# Minibinder substitutions against a NeuD family sugar O-acyltransferase

The target was a sugar O-acyltransferase of the sialic acid O-acetyltransferase NeuD family, from Pseudomonadota.

Target sequence: MNRSLAILGAGGHGRVVADCAEAVGWDRIVFFDDKPDAALEGTWAVAGSVKNLLAQASTFDGVAVAVGSNRLRLSLTLALADSGARLVTLVHPRATVSSRSVIGSGSVVIAGAVVNIGARVGQGVIINTGATIDHDCLLEDGVHVAPGAHLAGGVTVGKESWIGIGAVVREYTAIGEGVFVGAGAVVVAPIQSGLKVVGNPARPLER

Starting binder: SDDDPLDDGPGSPSQLNTMRTMAQYLVERYAERKRRASGGASQRDLRERRQRITDFAKEHLPEDEVAAAIAAMD

Here is the predicted structure of the unmutated complex.
């Protein structure tokens, strides 16, 4: 088997995505980044610029966008898909994902993460190390659930929102679009789109 | 370091260059599709693609570059 994966973005998250892809069994992993000097492990290398990827993206068995910014990751994922690239869904072998959940293209589920029954995960989503998405959650496109964050049942998270490392969210909480939930925050009430919240209980940050 | 974590802010030179490259690519693909289109069946598809590219440009590029991208699709 000789499946090829192109990864857009050779930073820290890109290395996490590549490590996950190797664990899944991708045979040839190639990075594309406008920063050619990325320090990469083993045989991984930056093979070209973003422009070079665009010229040849459809020749890869899969493409992953490994950019930390939610907005940029989602925009690039959707644009690549629209141009014919095969955006992958990567699920680490040590993640636990219910067969009764749905995970959109371009999304990644990293080691130790859990996606439970009835969860619906959009495109270009990151469910990071050890994060848990309980039953019937809805994660819209471009969401990032950072390492060790826990969403209880029925939580909804709007487009491009960031759930910070170690944050916890009470069941059936509605979190809007473009929200930032700070590290370790305890979310017990709905959060309007565009807000940044921190603390226990989570409250909007002052300017 | 800039490489870990990904901490480039919105509008950084690296992010902006990436989005310019993508926008230019999308505009070029649109122009090719427009030249190949025949008959009315393609008009809805072209209109929808133009709108998506316009939205992409408005989201990621400075105003003068948005105007240039739109003009390039005319």
């Amino acid at each position: 088997m000789n499946r090829s994966l192109a990864i857009l973005g050779a930073g820290g998250h890109g290395r996490v995505v590549a490590d996950c892809a190797e664990a899944v069994g991708w045979d040839r992993i190639v990075f594309f980044d406008d920063k050619p000097d990325a320090a990469l492990e083993g045989t991984w290398a930056v093979a070209g610029s973003v422009k070079n990827l665009l010229a040849q993206a459809s020749t890869f068995d899969g493409v992953a966008v490994a950019v930390g910014s939610n907005r940029l990751r989602l925009s690039l994922t959707l644009a690549l898909a629209d141009s014919g690239a095969r955006l992958v869904t990567l699920v680490h072998p040590r993640a636990t994902v219910s067969s009764r959940s749905v995970i959109g293209s371009g999304s990644v589920v990293i080691a130790g993460a859990v996606v439970n029954i009835g969860a619906r995960v959009g495109q270009g989503v990151i469910i990071n190390t050890g994060a848990t998405i309980d039953h019937d959650c809805l994660l819209e496109d471009g969401v990032h659930v950072a390492p060790g964050a826990h969403l209880a049942g029925g939580v909804t998270v709007g487009k491009e929102s960031w759930i910070g490392i170690g944050a916890v969210v009470r069941e059936y909480t509605a979190i809007g679009e473009g929200v930032f939930v700070g590290a370790g925050a305890v979310v017990v009430a709905p959060i309007q789109s565009g807000l940044k919240v921190v603390g226990n209980p989570a409250r909007p940050l002052e300017r | 370091s800039d490489d870990d974590p990904l901490d480039d802010g919105p509008g950084s030179p690296s992010q902006l260059n990436t989005m310019r490259t993508m926008a230019q690519y999308l505009v070029e693909r649109y122009a090719e599709r427009k030249r190949r289109a025949s008959g009315g069946a393609s008009q809805r598809d072209l209109r929808e693609r133009r709108q998506r590219i316009t939205d992409f440009a408005k989201e990621h590029l400075p105003e003068d570059e948005v105007a240039a991208a739109i003009a390039a699709m005319d």

All structures and binding effects described here were predicted by computation, and none was measured.

## Arg49 to Asp

Arg49, in the binder's second helix, formed a salt bridge with target Asp82. Replacing it with Asp was predicted to be damaging, so the starting design remained the parent. The mutant could not be placed reliably on the target, perhaps because two carboxylates now repelled each other.

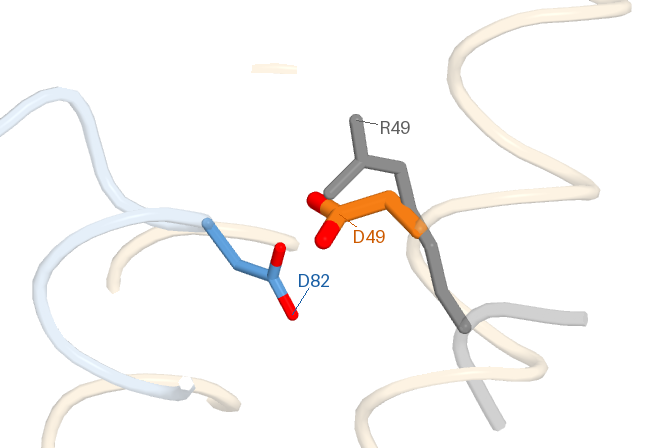
Arg49 to Asp beside target Asp82, with the old side chain in gray, the new one in orange and the target in blue. Throughout, dashed lines are the polar contacts of just the one model drawn; a bond that most other predictions lack is treated as absent in the text.

## Leu6 to Asp

Leu6, in the binder's N-terminal loop, rested against target Val67. Asp was predicted to be tolerated but was not kept. It touched target Gly11 and hydrogen-bonded to the backbone of Gly12, so a polar contact may have offset the lost hydrophobic one.

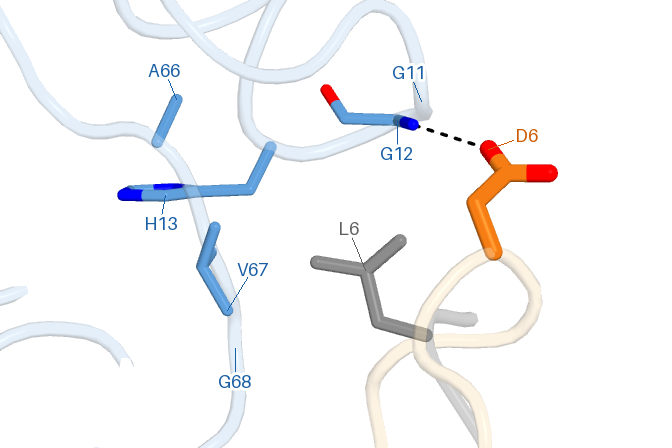
Leu6 to Asp near target Gly11, Gly12 and Val67.

## Gln15 to Ile

Gln15, in the binder's first helix, lay against target Leu72. With Ile, predicted affinity decreased sharply, and the parent stayed. No dependable binding mode emerged. Although leucine is a hydrophobic partner, the rigid, beta-branched Ile may have fitted it less well than the longer, flexible Gln.

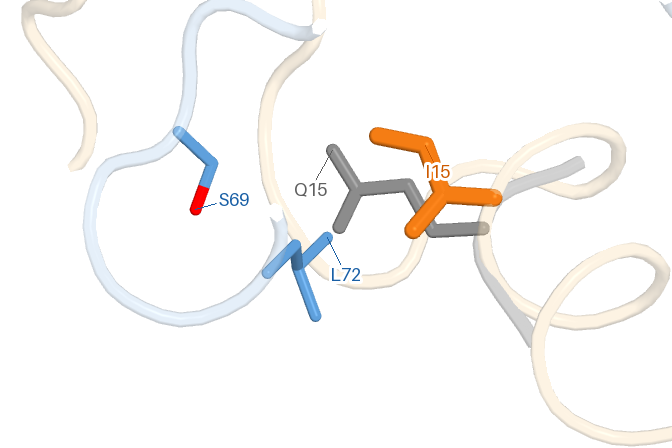
Gln15 to Ile near target Ser69 and Leu72.

## Tyr25 to Val and Leu26 to Arg

Further along that helix, binder Tyr25 contacted target Leu54 and Ser83, while binder Leu26 met target Ala79. Substituting Val and Arg was predicted to be very damaging, and both were dropped. The mutant's placement was uncertain. Shortening the first side chain or bringing a charge to a nonpolar patch could each have been responsible.

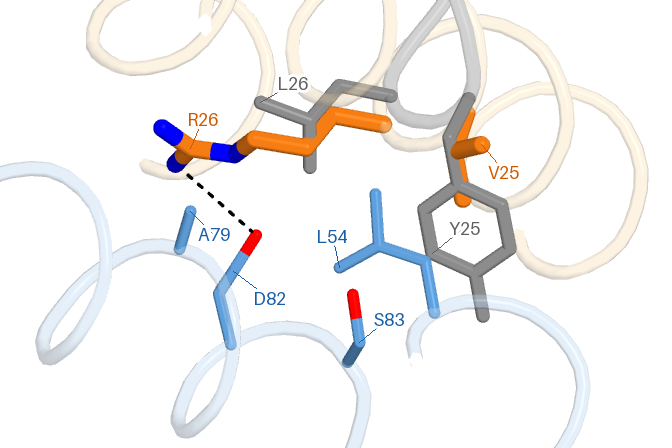
Tyr25 to Val and Leu26 to Arg, with target Leu54, Ala79, Asp82 and Ser83.

## Ser14 to Asp and Asn17 to Tyr

In the binder's first helix, Ser14 had no persistent contact and Asn17 only grazed target Asp34. Predicted affinity fell steeply with Asp and Tyr, so neither was retained. Without a reliable complex the cause stayed open, though an added acid or a bulky ring might have been unwelcome near target Asp34.

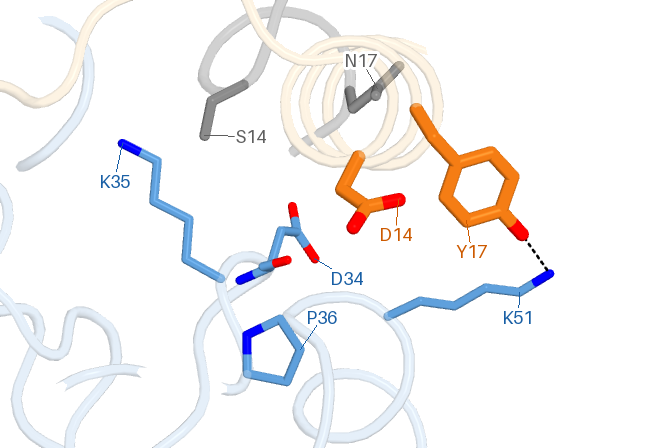
Ser14 to Asp and Asn17 to Tyr near target Asp34, Lys35 and Lys51.

## Asn17 to Arg and Arg49 to Glu

This mutant altered binder Asn17, at the edge of target Asp34, and binder Arg49, the partner of target Asp82. The pair was predicted to be strongly damaging and was discarded. It gave no convincing docked arrangement. Repulsion at position 49 would agree with the earlier Asp mutant, but Arg17 could also have contributed.

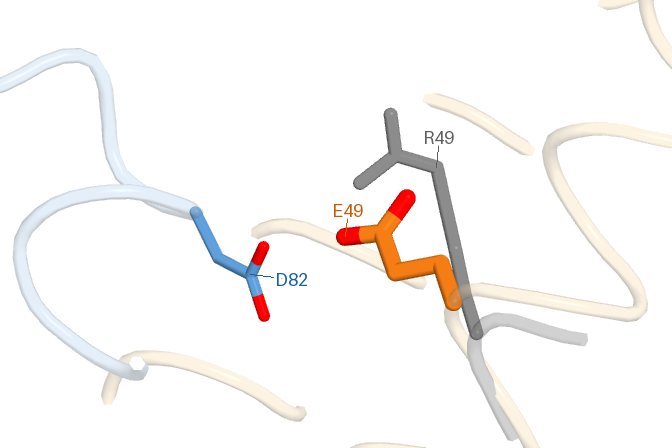
Arg49 to Glu beside target Asp82.

## Asp8 to Glu and Glu59 to Tyr

Asp8, in the binder's loop, had no regular partner. Glu59, in its second helix, made a salt bridge and a backbone hydrogen bond with target Arg71, while lying near the like-charged target Glu160. Predicted affinity decreased greatly, leaving the parent in place. The new contacts were unresolved, so loss of the salt bridge was only a plausible cause.

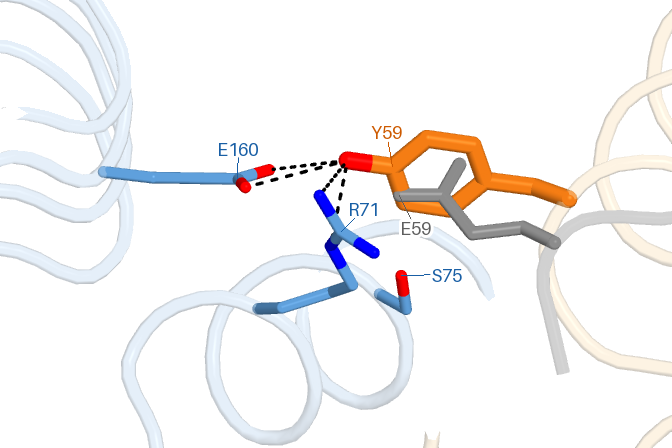
Glu59 to Tyr with target Arg71, Ser75 and Glu160.

## His60 to Phe and Ala69 to Val

His60, in the binder's second helix, touched target Arg71 and hydrogen-bonded to target Ser75. Ala69, in its third helix, made no lasting contact. Together, Phe and Val were predicted to be highly damaging and were not kept. No clear orientation emerged. Phe cannot make histidine's side-chain hydrogen bond, which may have mattered, though neither substitution was tried alone.

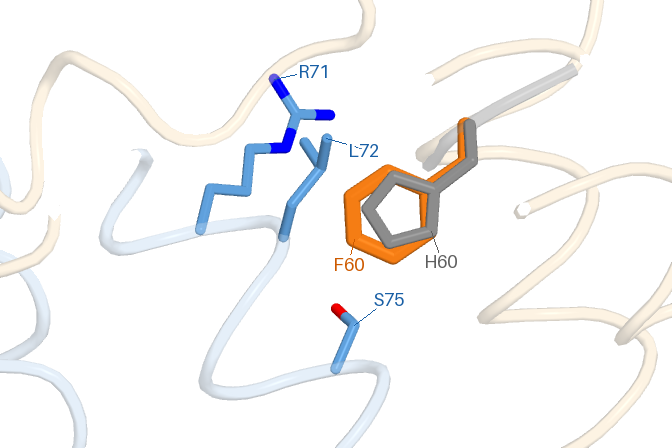
His60 to Phe, overlaid on the parent's pose, with target Arg71, Leu72 and Ser75.

## Tyr25 to His

Binder Tyr25, lying against target Leu54 and Ser83, was now changed alone. Predicted affinity increased, and this mutant became the parent. The binder shifted, with His25 keeping the Leu54 contact and hydrogen-bonding to Ser83. A compact, polar ring probably suited this boundary between nonpolar and polar surface.

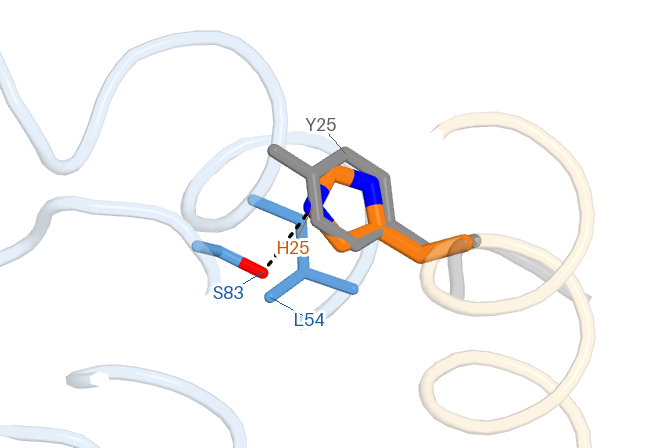
Tyr25 to His with target Leu54 and Ser83.

## Thr21 to Lys

Thr21, in the new parent's first helix, leaned on target Lys51. Lys was predicted to be severely damaging and was rejected. The complex could not be modelled with confidence, but a long, positive side chain beside another lysine might have caused both crowding and repulsion.

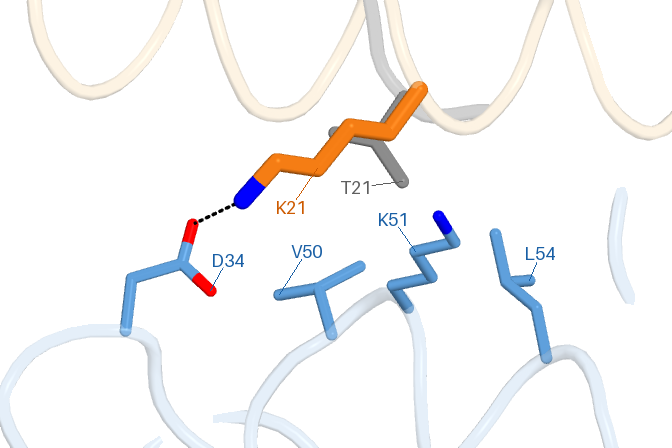
Thr21 to Lys near target Asp34, Val50, Lys51 and Leu54.

## Met22 to Ile

Binder Met22 reached from the first helix to target Leu54, Leu76, Ala79 and Leu80. Predicted affinity decreased with Ile, so Met stayed. Ile touched target Ser75, Leu76 and Ala79 but missed Leu54 and Leu80. The binder moved, exchanging several contacts and losing the salt bridge from its Arg52 to target Asp82. Methionine's length and flexibility seemed to help it span this hydrophobic patch.

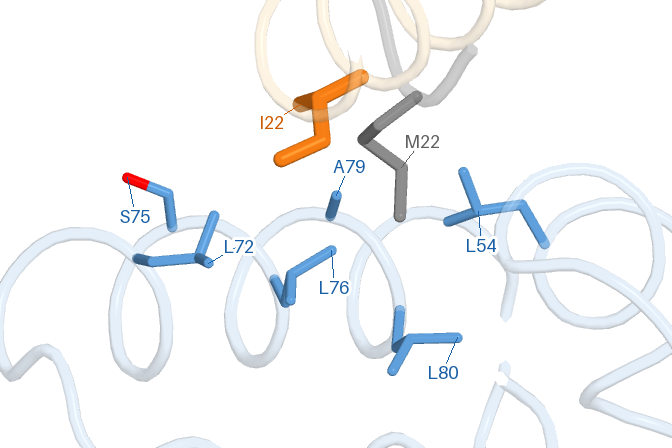
Met22 to Ile among target Leu54, Ser75, Leu76, Ala79 and Leu80.

## Gly11 to Leu

Gly11, in the binder's loop, had no consistent contact with the target. Leu was predicted to be strongly advantageous and joined His25 in the parent. It settled against target Leu72, while binder Asn17 and Thr18 gained hydrogen bonds to target Asp34. Covering more of Leu72 probably buried nonpolar surface and steadied the nearby helix.

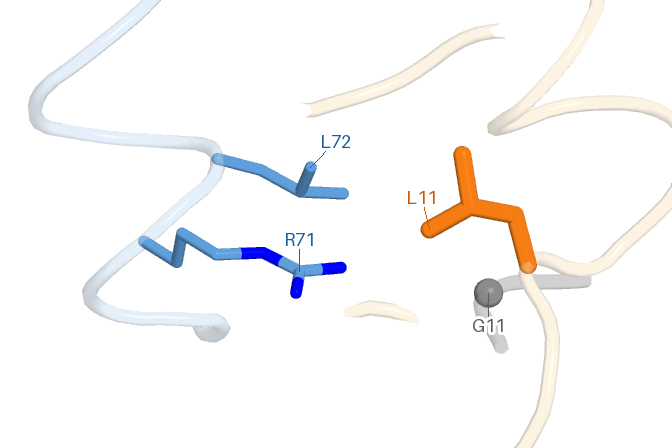
Gly11 to Leu near target Arg71 and Leu72.

## Pro5 to Asp and Leu6 to Gly

In this parent's loop, Pro5 rested on target Trp162 and Phe180, and Leu6 also met Phe180. The double substitution was predicted to be tolerated but was not adopted. Asp5 kept only Phe180, Gly6 had no stable partner, and binder Asp8 lost a salt bridge to target Lys196. These loop contacts apparently contributed little.

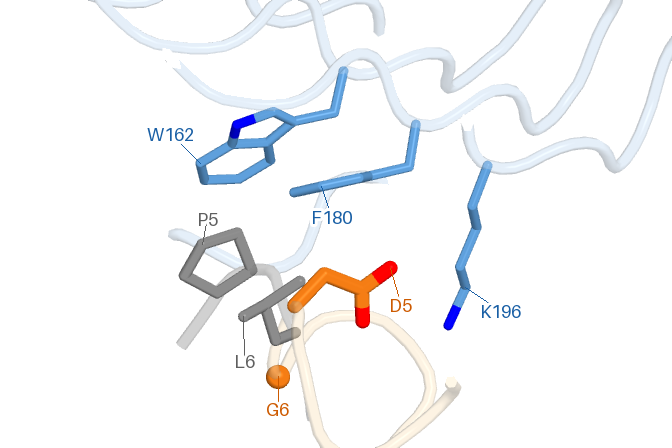
Pro5 to Asp and Leu6 to Gly, with target Trp162, Phe180 and Lys196.

## Asn17 to His

Binder Asn17 now hydrogen-bonded to target Asp34. With His, predicted affinity was essentially unchanged, and Asn was retained. The ring lay against Asp34, perhaps compensating for the hydrogen bonds lost at binder positions 17 and 18.

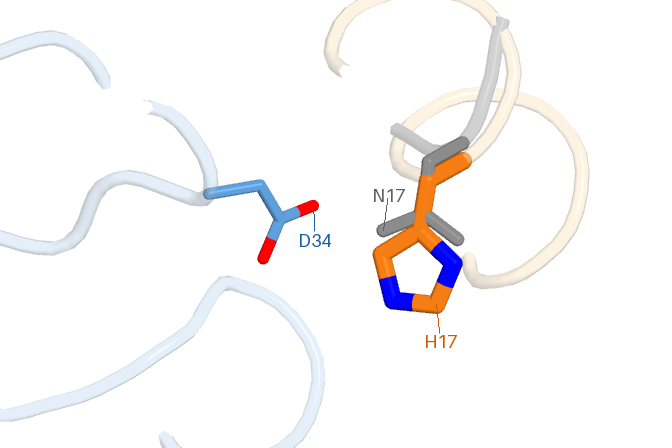
Asn17 to His beside target Asp34.

## Ser1 to Asn

Ser1, at the binder's tip, had no steady partner. Asn was predicted to be tolerated, and the parent stood. The new residue found no lasting contact either, as might be expected of a mobile terminus.

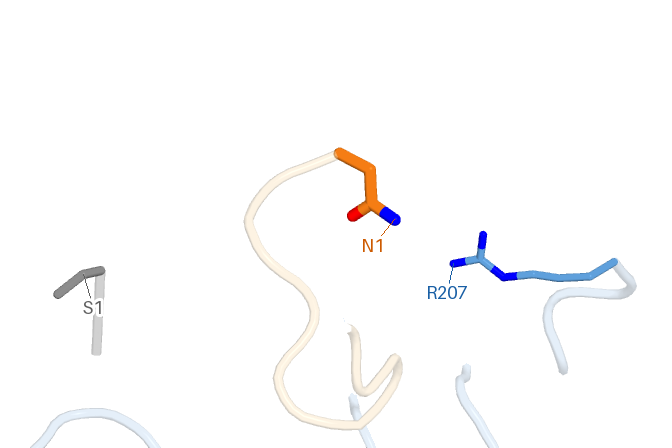
Ser1 to Asn, with the parent overlaid on the mutant's pose and target Arg207 drawn.

## Asp7 to Gly and Arg29 to Gln

Asp7, in the binder's loop, lacked a stable contact, while Arg29, in its first helix, touched target Ser83 and hydrogen-bonded to that residue's backbone. The pair was predicted to be advantageous, and both were carried forward.

Gln29 preserved the Ser83 contacts, and Gly7 lightly brushed target residues Ser69 through Leu72. Binder Asp4, Pro5 and Leu6 gained backbone hydrogen bonds with target Ser69, Asn70 and Arg71, respectively. Binder Leu6 left target Phe180, Asp8 lost its salt bridge, and His25 lost its hydrogen bond, which was apparently dispensable. Glycine's flexibility may have let the loop lie closer, but the gain could not be assigned to either substitution alone.

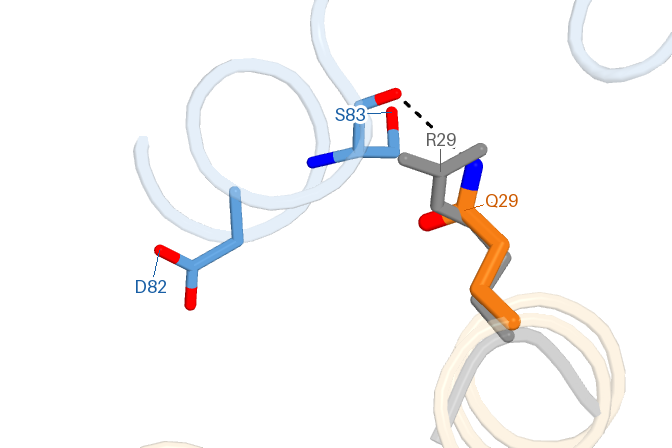
Arg29 to Gln near target Asp82 and Ser83.

## Arg49 to Leu

Binder Arg49 now hydrogen-bonded to the backbone of target Asp82. Leu was predicted to be tolerated but was not taken forward. It packed against Asp82, while binder Arg52 lost its own packing there. This suggested that position 49 did not need a positive charge, and that the earlier Asp had done harm by adding a negative one.

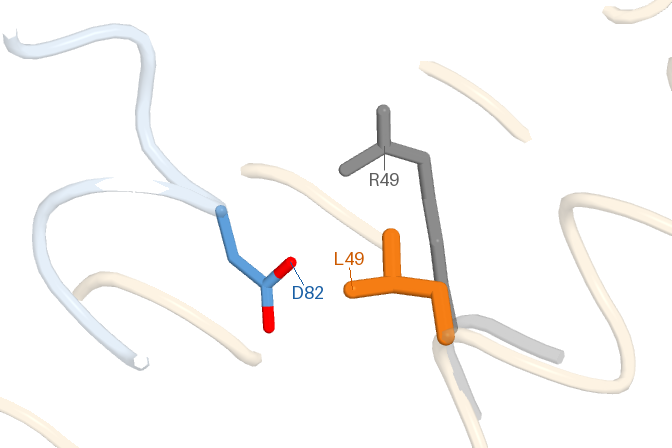
Arg49 to Leu beside target Asp82.

## The final design and what this target wants

The best design carried Asp7 to Gly, Gly11 to Leu, Tyr25 to His and Arg29 to Gln. Its predicted affinity was far above the starting design's, and its interface was modelled with confidence.

Final binder: SDDDPLGDGPLSPSQLNTMRTMAQHLVEQYAERKRRASGGASQRDLRERRQRITDFAKEHLPEDEVAAAIAAMD

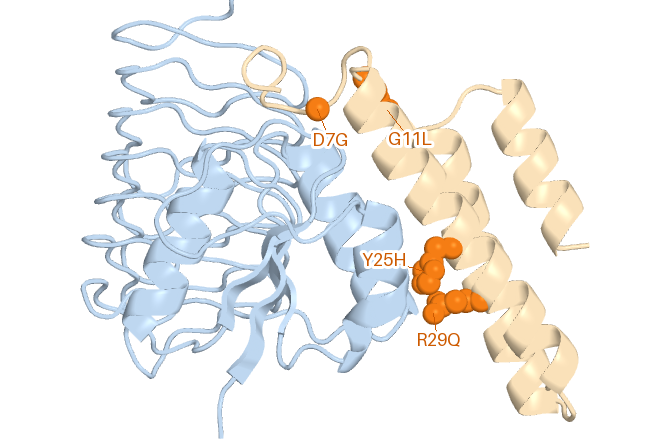
The final complex, with the target in pale blue, the binder in pale orange and side chains that differ from the start as orange spheres.

The predictions favored nonpolar coverage of the target's helices: a long, flexible Met22 across target Leu54, Leu76, Ala79 and Leu80, with binder Leu11, Gln15 and Met19 around target Leu72. Beside these, they favored a small Thr at binder position 21 and a compact His ring at 25.

Polar contacts framed this core. Binder Asn17 and Thr18 met target Asp34, and binder Gln29, Arg52, Glu59 and His60 met target Ser83, Asp82, Arg71 and Ser75, respectively. The binder's loop added backbone hydrogen bonds, while side chains at positions 1, 5 and 6 seemed to matter little.

The predictions disfavored beta-branched Ile at binder positions 15 and 22, Lys at 21 and an acid at 49. They also argued for keeping binder Leu26, Glu59 and His60, although that evidence came only from paired substitutions.